Client: Which surface of the target does this antibody Fv cover? The target is the phosphohistidine phosphatase SixA from Gammaproteobacteria.

Target sequence: MRIYIMRHGEAENFAPSDAERPLTQRGRSQSAQIATQLHERLNQQPIDWVWVSPYLRAQQTWQTLADVLSEPKQISTVADITPYGEAEEVAAYLKAAIDVERPESVLLVSHLPLVGYLTAELDPSIQPPMFRTSAIAALEYNPETGRAEFLWQDVPQ

Starting binder: VH: QVQLVQSGAEVKKPGASVKVSCKASGYSFILSSIHWVRQAPGQGLEWMGRIKPLFDKTKYAPRLQDRVTMTRDTSTSTVYMELSSLRSEDTAVYYCARSTFIDPGLDYWGQGTTVTVSS VL: DVVMTQSPLSLPVTLGQPASISCKSSQSLLIFKSYFFLNWFQQRPGQSPRRLIYEASKRASGVPDRFSGSGSGTDFTLKISRVEAEDVGVYYCMQNLQLPYTFGQGTRLEIK

Consultant: It covers a helical face running from Glu89 through Tyr93 to Val100, the neighbouring strands at Trp51 and Thr77, and loops at Pro54 and Asp80. Numbering is sequential along each chain. Binder residues are marked heavy or light, and all others belong to the target. Every structure and binding outcome here is a computational estimate, with no measurement behind it.

Client: If heavy F55L were the only difference from the starting design, would binding remain the same?

Consultant: No, it is predicted to increase. In CDR-H2, heavy Phe55 lies against Glu88 and Glu89, whereas the leucine meets Glu89 and Ala92. Heavy Leu54 also gains contact with Tyr93, and light Tyr35 with Pro54. The smaller side chain may let the loop settle better against the helix. This variant becomes the running best.

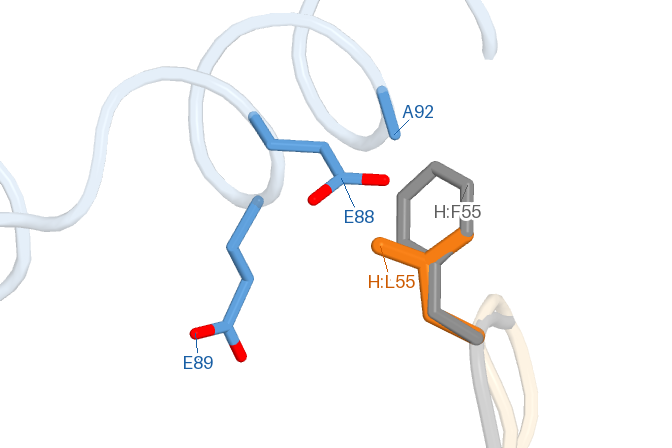
Heavy F55L, with the old side chain in gray, the new one in orange, and target Glu88, Glu89 and Ala92 in blue. The close-ups each come from a single predicted structure, whose polar contacts are dashed; some don't hold up in repeat predictions, and the text doesn't count them.

Client: Would the heavy F101P variant be preferred over the running best?

Consultant: No, the running best is predicted to bind far better. Heavy Phe101 in CDR-H3 sits among Trp51, Val78, Asp80 and Tyr93. With proline, the binder cannot be placed reliably on the target. Proline removes the aromatic ring and restricts the backbone, and either could be responsible.

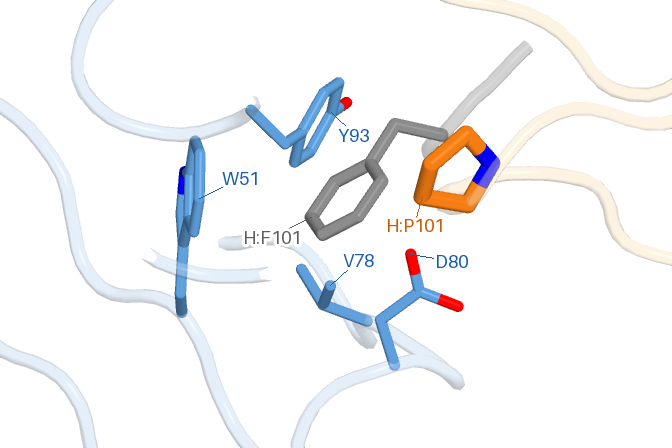
Heavy F101P with target Trp51, Val78, Asp80 and Tyr93.

Client: I'm thinking about light F37H. Is it worth it?

Consultant: Not for binding, where little change is expected. Light Phe37 in CDR-L1 rests on Pro54, while the more polar histidine finds no consistent partner. That ring contact seems to contribute little. The phenylalanine stays.

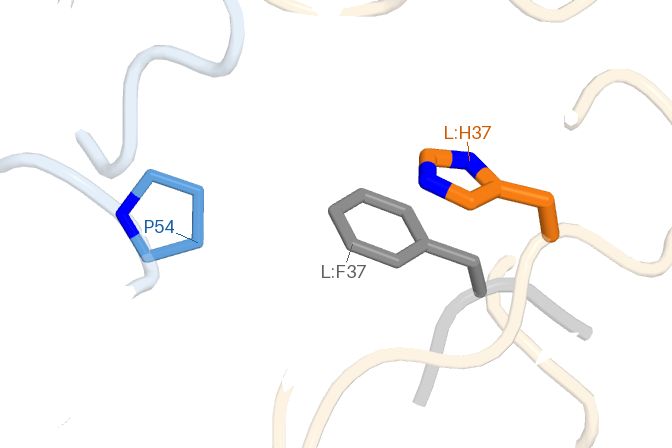
Light F37H beside target Pro54.

Client: If heavy F101M were the only difference from the running best, would binding hold steady?

Consultant: Yes, it is predicted to stay about the same. Methionine keeps Val78 and Tyr93 but gives up Trp51 and Asp80. A flexible hydrophobic chain apparently fills enough of this site to stand in for the ring. With no gain, the mutation is not carried forward.

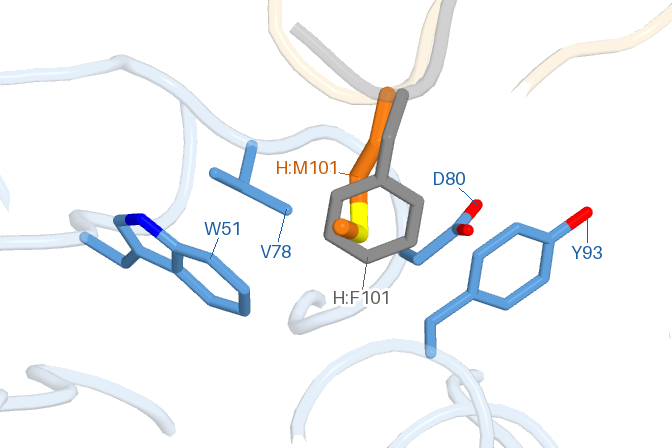
Heavy F101M among target Trp51, Val78, Asp80 and Tyr93.

Client: Would heavy L31F be the better choice for engaging the target?

Consultant: No, its modelled binding is much weaker. Heavy Leu31 in CDR-H1 lies over Ala96 and Ala97, and the phenylalanine variant has no dependable bound arrangement. Alanines allow a close approach to a helix, so there may be too little room for a rigid ring.

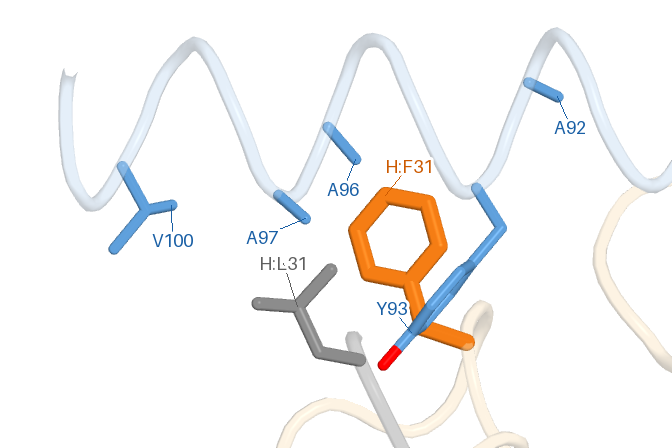
Heavy L31F with the target helix around Tyr93, Ala96, Ala97 and Val100.

Client: Is heavy S33H worth making?

Consultant: Probably, yes. A gain in binding is predicted. Heavy Ser33 in CDR-H1 has no lasting contact with the target, but histidine reaches Tyr93, lying against it and forming a hydrogen bond. Heavy Ile102 also gains contact with Trp51. A polar ring plausibly suits tyrosine, which offers both an aromatic face and a hydroxyl. The mutation joins the running best.

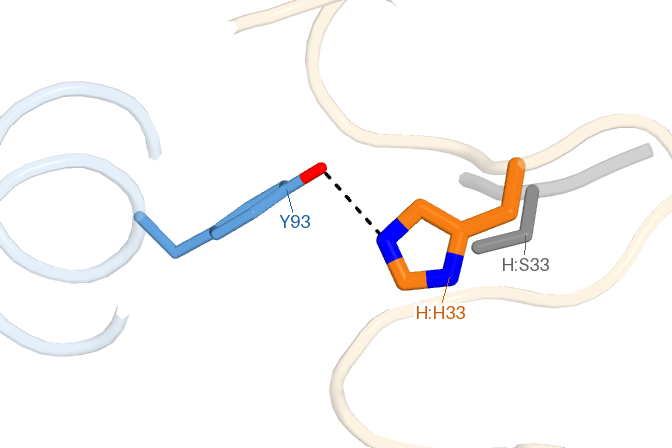
Heavy S33H beside target Tyr93.

Client: With light F32W as the only change, would binding remain the same?

Consultant: Yes, roughly, according to the prediction. Light Phe32 in CDR-L1 touches Leu56 and Gln59. Tryptophan keeps both, extends to Gln63 and hydrogen bonds to Gln59. The added contacts bring no evident benefit, perhaps because burying polar groups costs them their water. The running best is unchanged.

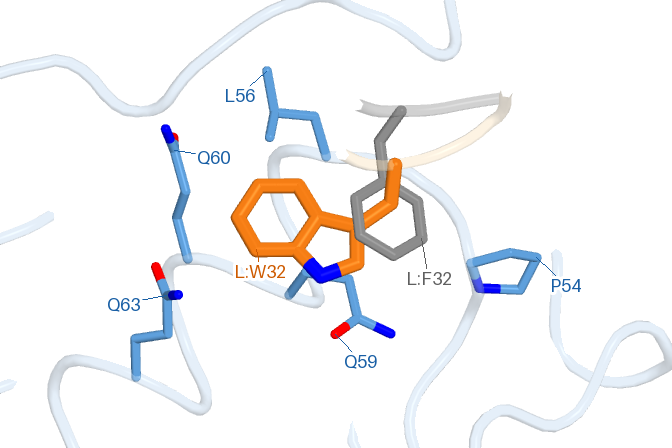
Light F32W with target residues including Leu56, Gln59 and Gln63.

Client: Would the heavy L54Y variant be preferred over the running best?

Consultant: No, it is expected to bind far less well. Heavy Leu54 in CDR-H2 sits against Ala92 and Tyr93, while tyrosine meets Ala92 and Ala96. Losing Tyr93 may matter, and the longer, polar-tipped ring may fit poorly so close to the helix.

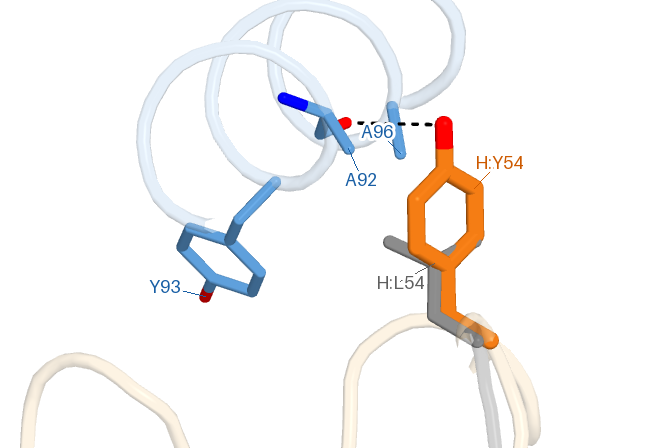
Heavy L54Y with target Ala92, Tyr93 and Ala96.

Client: What about heavy P53V? Is that worthwhile?

Consultant: Probably, since computed binding improves. Heavy Pro53 in CDR-H2 has no regular target contact, and valine only grazes Tyr93, so the effect looks indirect. Heavy Leu55 trades Ala92 for Tyr93, heavy Ile102 gains Val78, and light Phe37 gains Ala79. Meanwhile, heavy His33 loses its hydrogen bond to Tyr93, and heavy Lys52 its salt bridge to Asp80. Replacing proline may free the loop to pack well enough to outweigh those losses. This variant is the new running best.

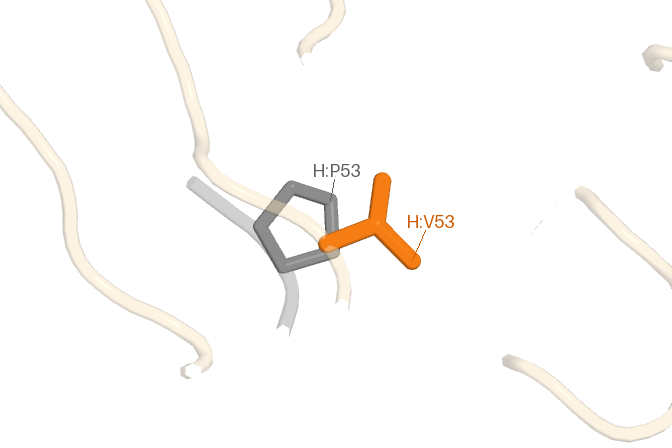
Heavy P53V, with no target residue near enough to be drawn.

Client: If light F32A were the only difference, would binding be unchanged?

Consultant: No, it is predicted to increase. Alanine keeps the contact with Leu56 and drops the one with Gln59. The contacts alone don't explain the gain. Since tryptophan makes little difference here, a ring seems unnecessary, and a small side chain may let CDR-L1 sit more comfortably. The alanine is carried forward.

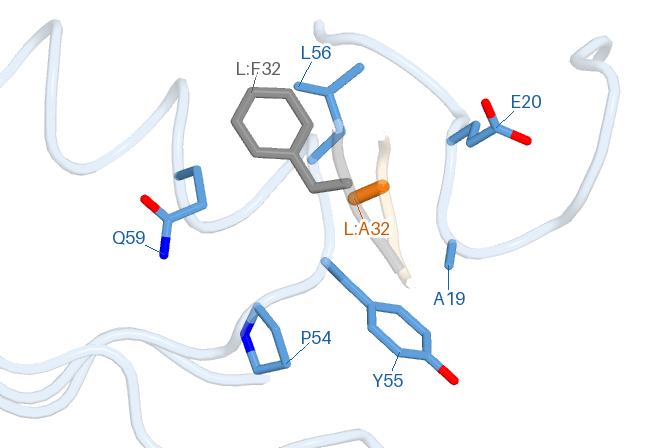
Light F32A with target residues including Pro54, Tyr55, Leu56 and Gln59.

Client: Would heavy S28A be preferred over the running best?

Consultant: No, neither is predicted to bind appreciably better. Serine and alanine both touch Val100 from this CDR-H1 position, which suggests that the hydroxyl matters little. The serine stays.

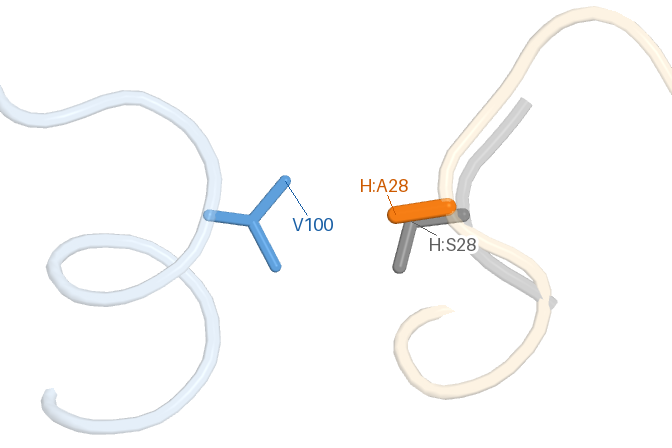
Heavy S28A beside target Val100.

Client: I'm considering heavy K52Y. Is it worth it?

Consultant: Probably not, as binding is predicted to fall sharply. Heavy Lys52 in CDR-H2 lies along Glu89 and forms a salt bridge with it, whereas tyrosine only brushes Glu89 and Tyr93. Heavy His33 and heavy Leu55 both lose Tyr93. Heavy Leu31 picks up Tyr93 and heavy Lys57 pairs with Glu89, but this apparently cannot replace a well-placed positive charge and the packing around it.

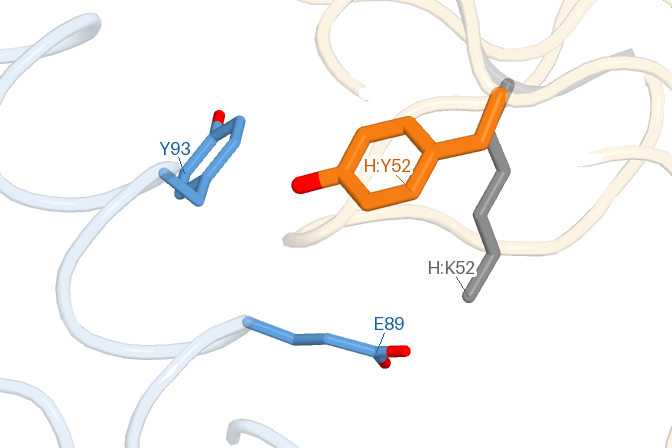
Heavy K52Y with target Glu89 and Tyr93.

Client: Would binding stay the same with heavy I102Y alone?

Consultant: No, a decrease is expected. Heavy Ile102 in CDR-H3 nestles against Trp51 and Val78. Tyrosine keeps Trp51 but exchanges Val78 for Ser76, while heavy Phe101 loses Val90 and light Phe37 loses Ala79. The larger side chain may nudge its neighbours out of place.

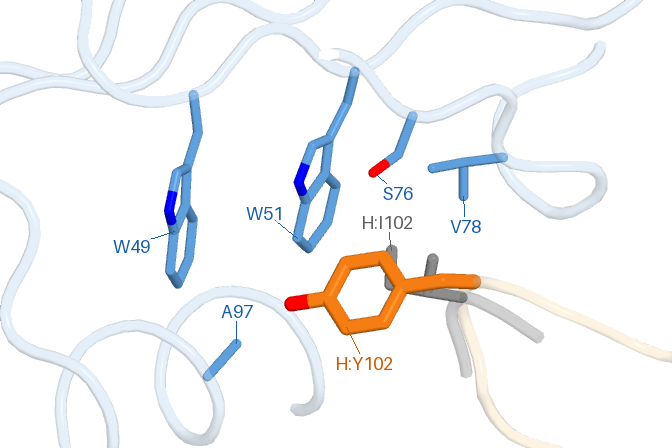
Heavy I102Y with target residues including Trp51, Ser76 and Val78.

Client: Would the heavy I102F variant be favored over the running best?

Consultant: No, the running best binds better in the prediction. Phenylalanine retains both Trp51 and Val78, and heavy Lys57 gains a salt bridge to Glu89, yet heavy Phe101 again loses Val90. Because both aromatic replacements fall short, ring bulk is a likelier cause than the tyrosine hydroxyl.

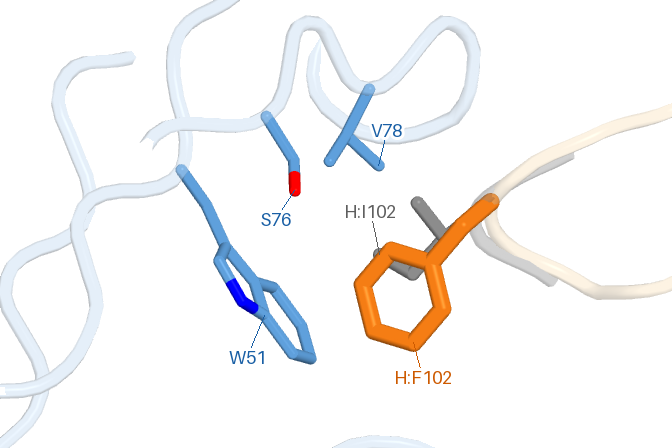
Heavy I102F with target Trp51, Ser76 and Val78.

Client: Is there a case for heavy F101I?

Consultant: Probably not, because predicted binding drops. Isoleucine still touches Trp51, Val78, Asp80 and Tyr93, but misses Val90. Elsewhere, heavy His33 regains its hydrogen bond to Tyr93, heavy Lys57 pairs with Glu89 and heavy Ile102 meets Ser76, without making up the difference. Methionine is tolerated here in an earlier background, so the trouble may be isoleucine's shorter reach or its branching near the backbone.

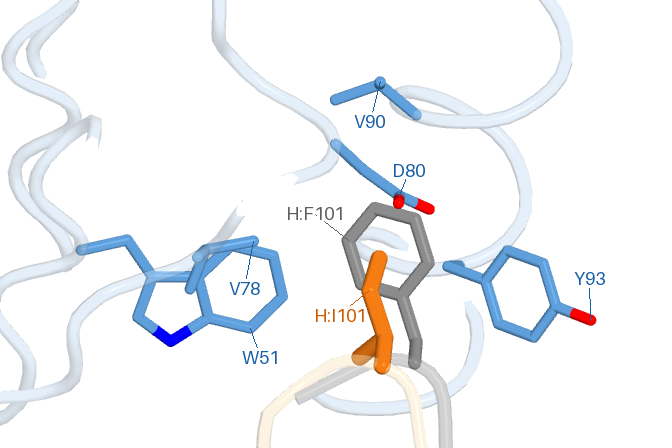
Heavy F101I among target Trp51, Val78, Asp80, Val90 and Tyr93.

Client: If light I31A were the only difference from the running best, would binding remain the same?

Consultant: No, it is predicted to decrease. Light Ile31 in CDR-L1 spans Pro54 and Tyr55, while alanine reaches only Pro54. The larger hydrophobic side chain probably helps by covering both rings, and the isoleucine stays.

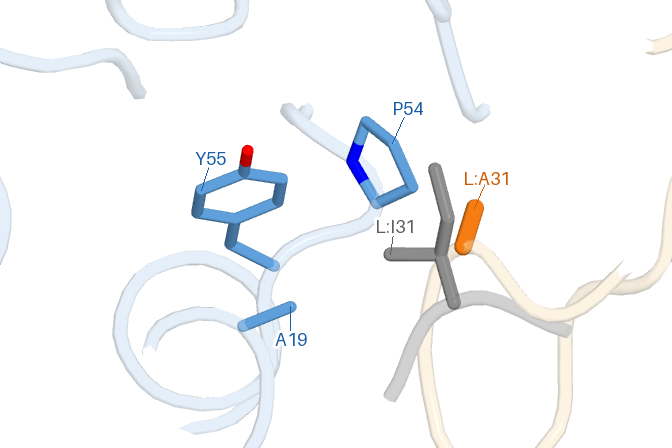
Light I31A with target Ala19, Pro54 and Tyr55.

Client: Which design comes out best overall?

Consultant: The variant carrying heavy S33H/P53V/F55L and light F32A. It is predicted to bind far better than the starting design, and its interface is modelled with confidence.

Its sequence is: VH: QVQLVQSGAEVKKPGASVKVSCKASGYSFILSHIHWVRQAPGQGLEWMGRIKVLLDKTKYAPRLQDRVTMTRDTSTSTVYMELSSLRSEDTAVYYCARSTFIDPGLDYWGQGTTVTVSS VL: DVVMTQSPLSLPVTLGQPASISCKSSQSLLIAKSYFFLNWFQQRPGQSPRRLIYEASKRASGVPDRFSGSGSGTDFTLKISRVEAEDVGVYYCMQNLQLPYTFGQGTRLEIK

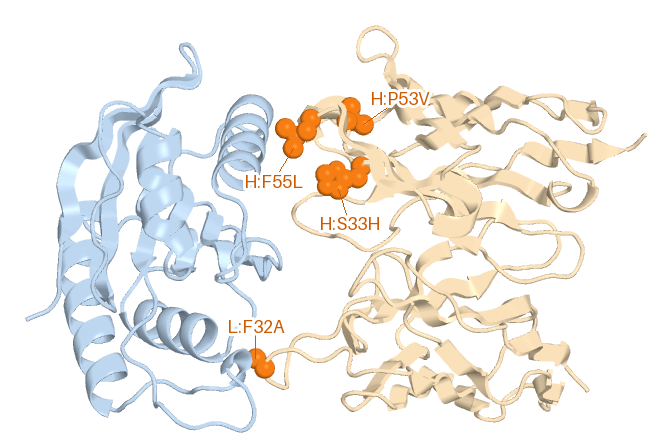
The whole final complex, with the target in pale blue, the binder in pale orange, and side chains that differ from the start as orange spheres.

Client: So what does this target want from a binder?

Consultant: The predictions favor hydrophobic side chains of well-matched size, with a positive charge alongside. At the patch around Trp51, Val78 and Tyr93, they favor a long hydrophobic residue at heavy 101, phenylalanine or possibly methionine, next to isoleucine at heavy 102.

Along the helix, they favor leucines at heavy 31, 54 and 55, histidine at heavy 33 against Tyr93, and lysine at heavy 52 paired with Glu89. Valine is preferred to proline at heavy 53, apparently for its effect on the surrounding packing. At Pro54 to Leu56, isoleucine suits light 31, while alanine suits light 32.

They argue against aromatic replacements at heavy 31, 52, 54 and 102, proline or isoleucine at heavy 101, and trimming light 31 to alanine. Extra contacts or hydrogen bonds do not by themselves raise predicted binding, and on this surface the fit of each side chain appears to count for more.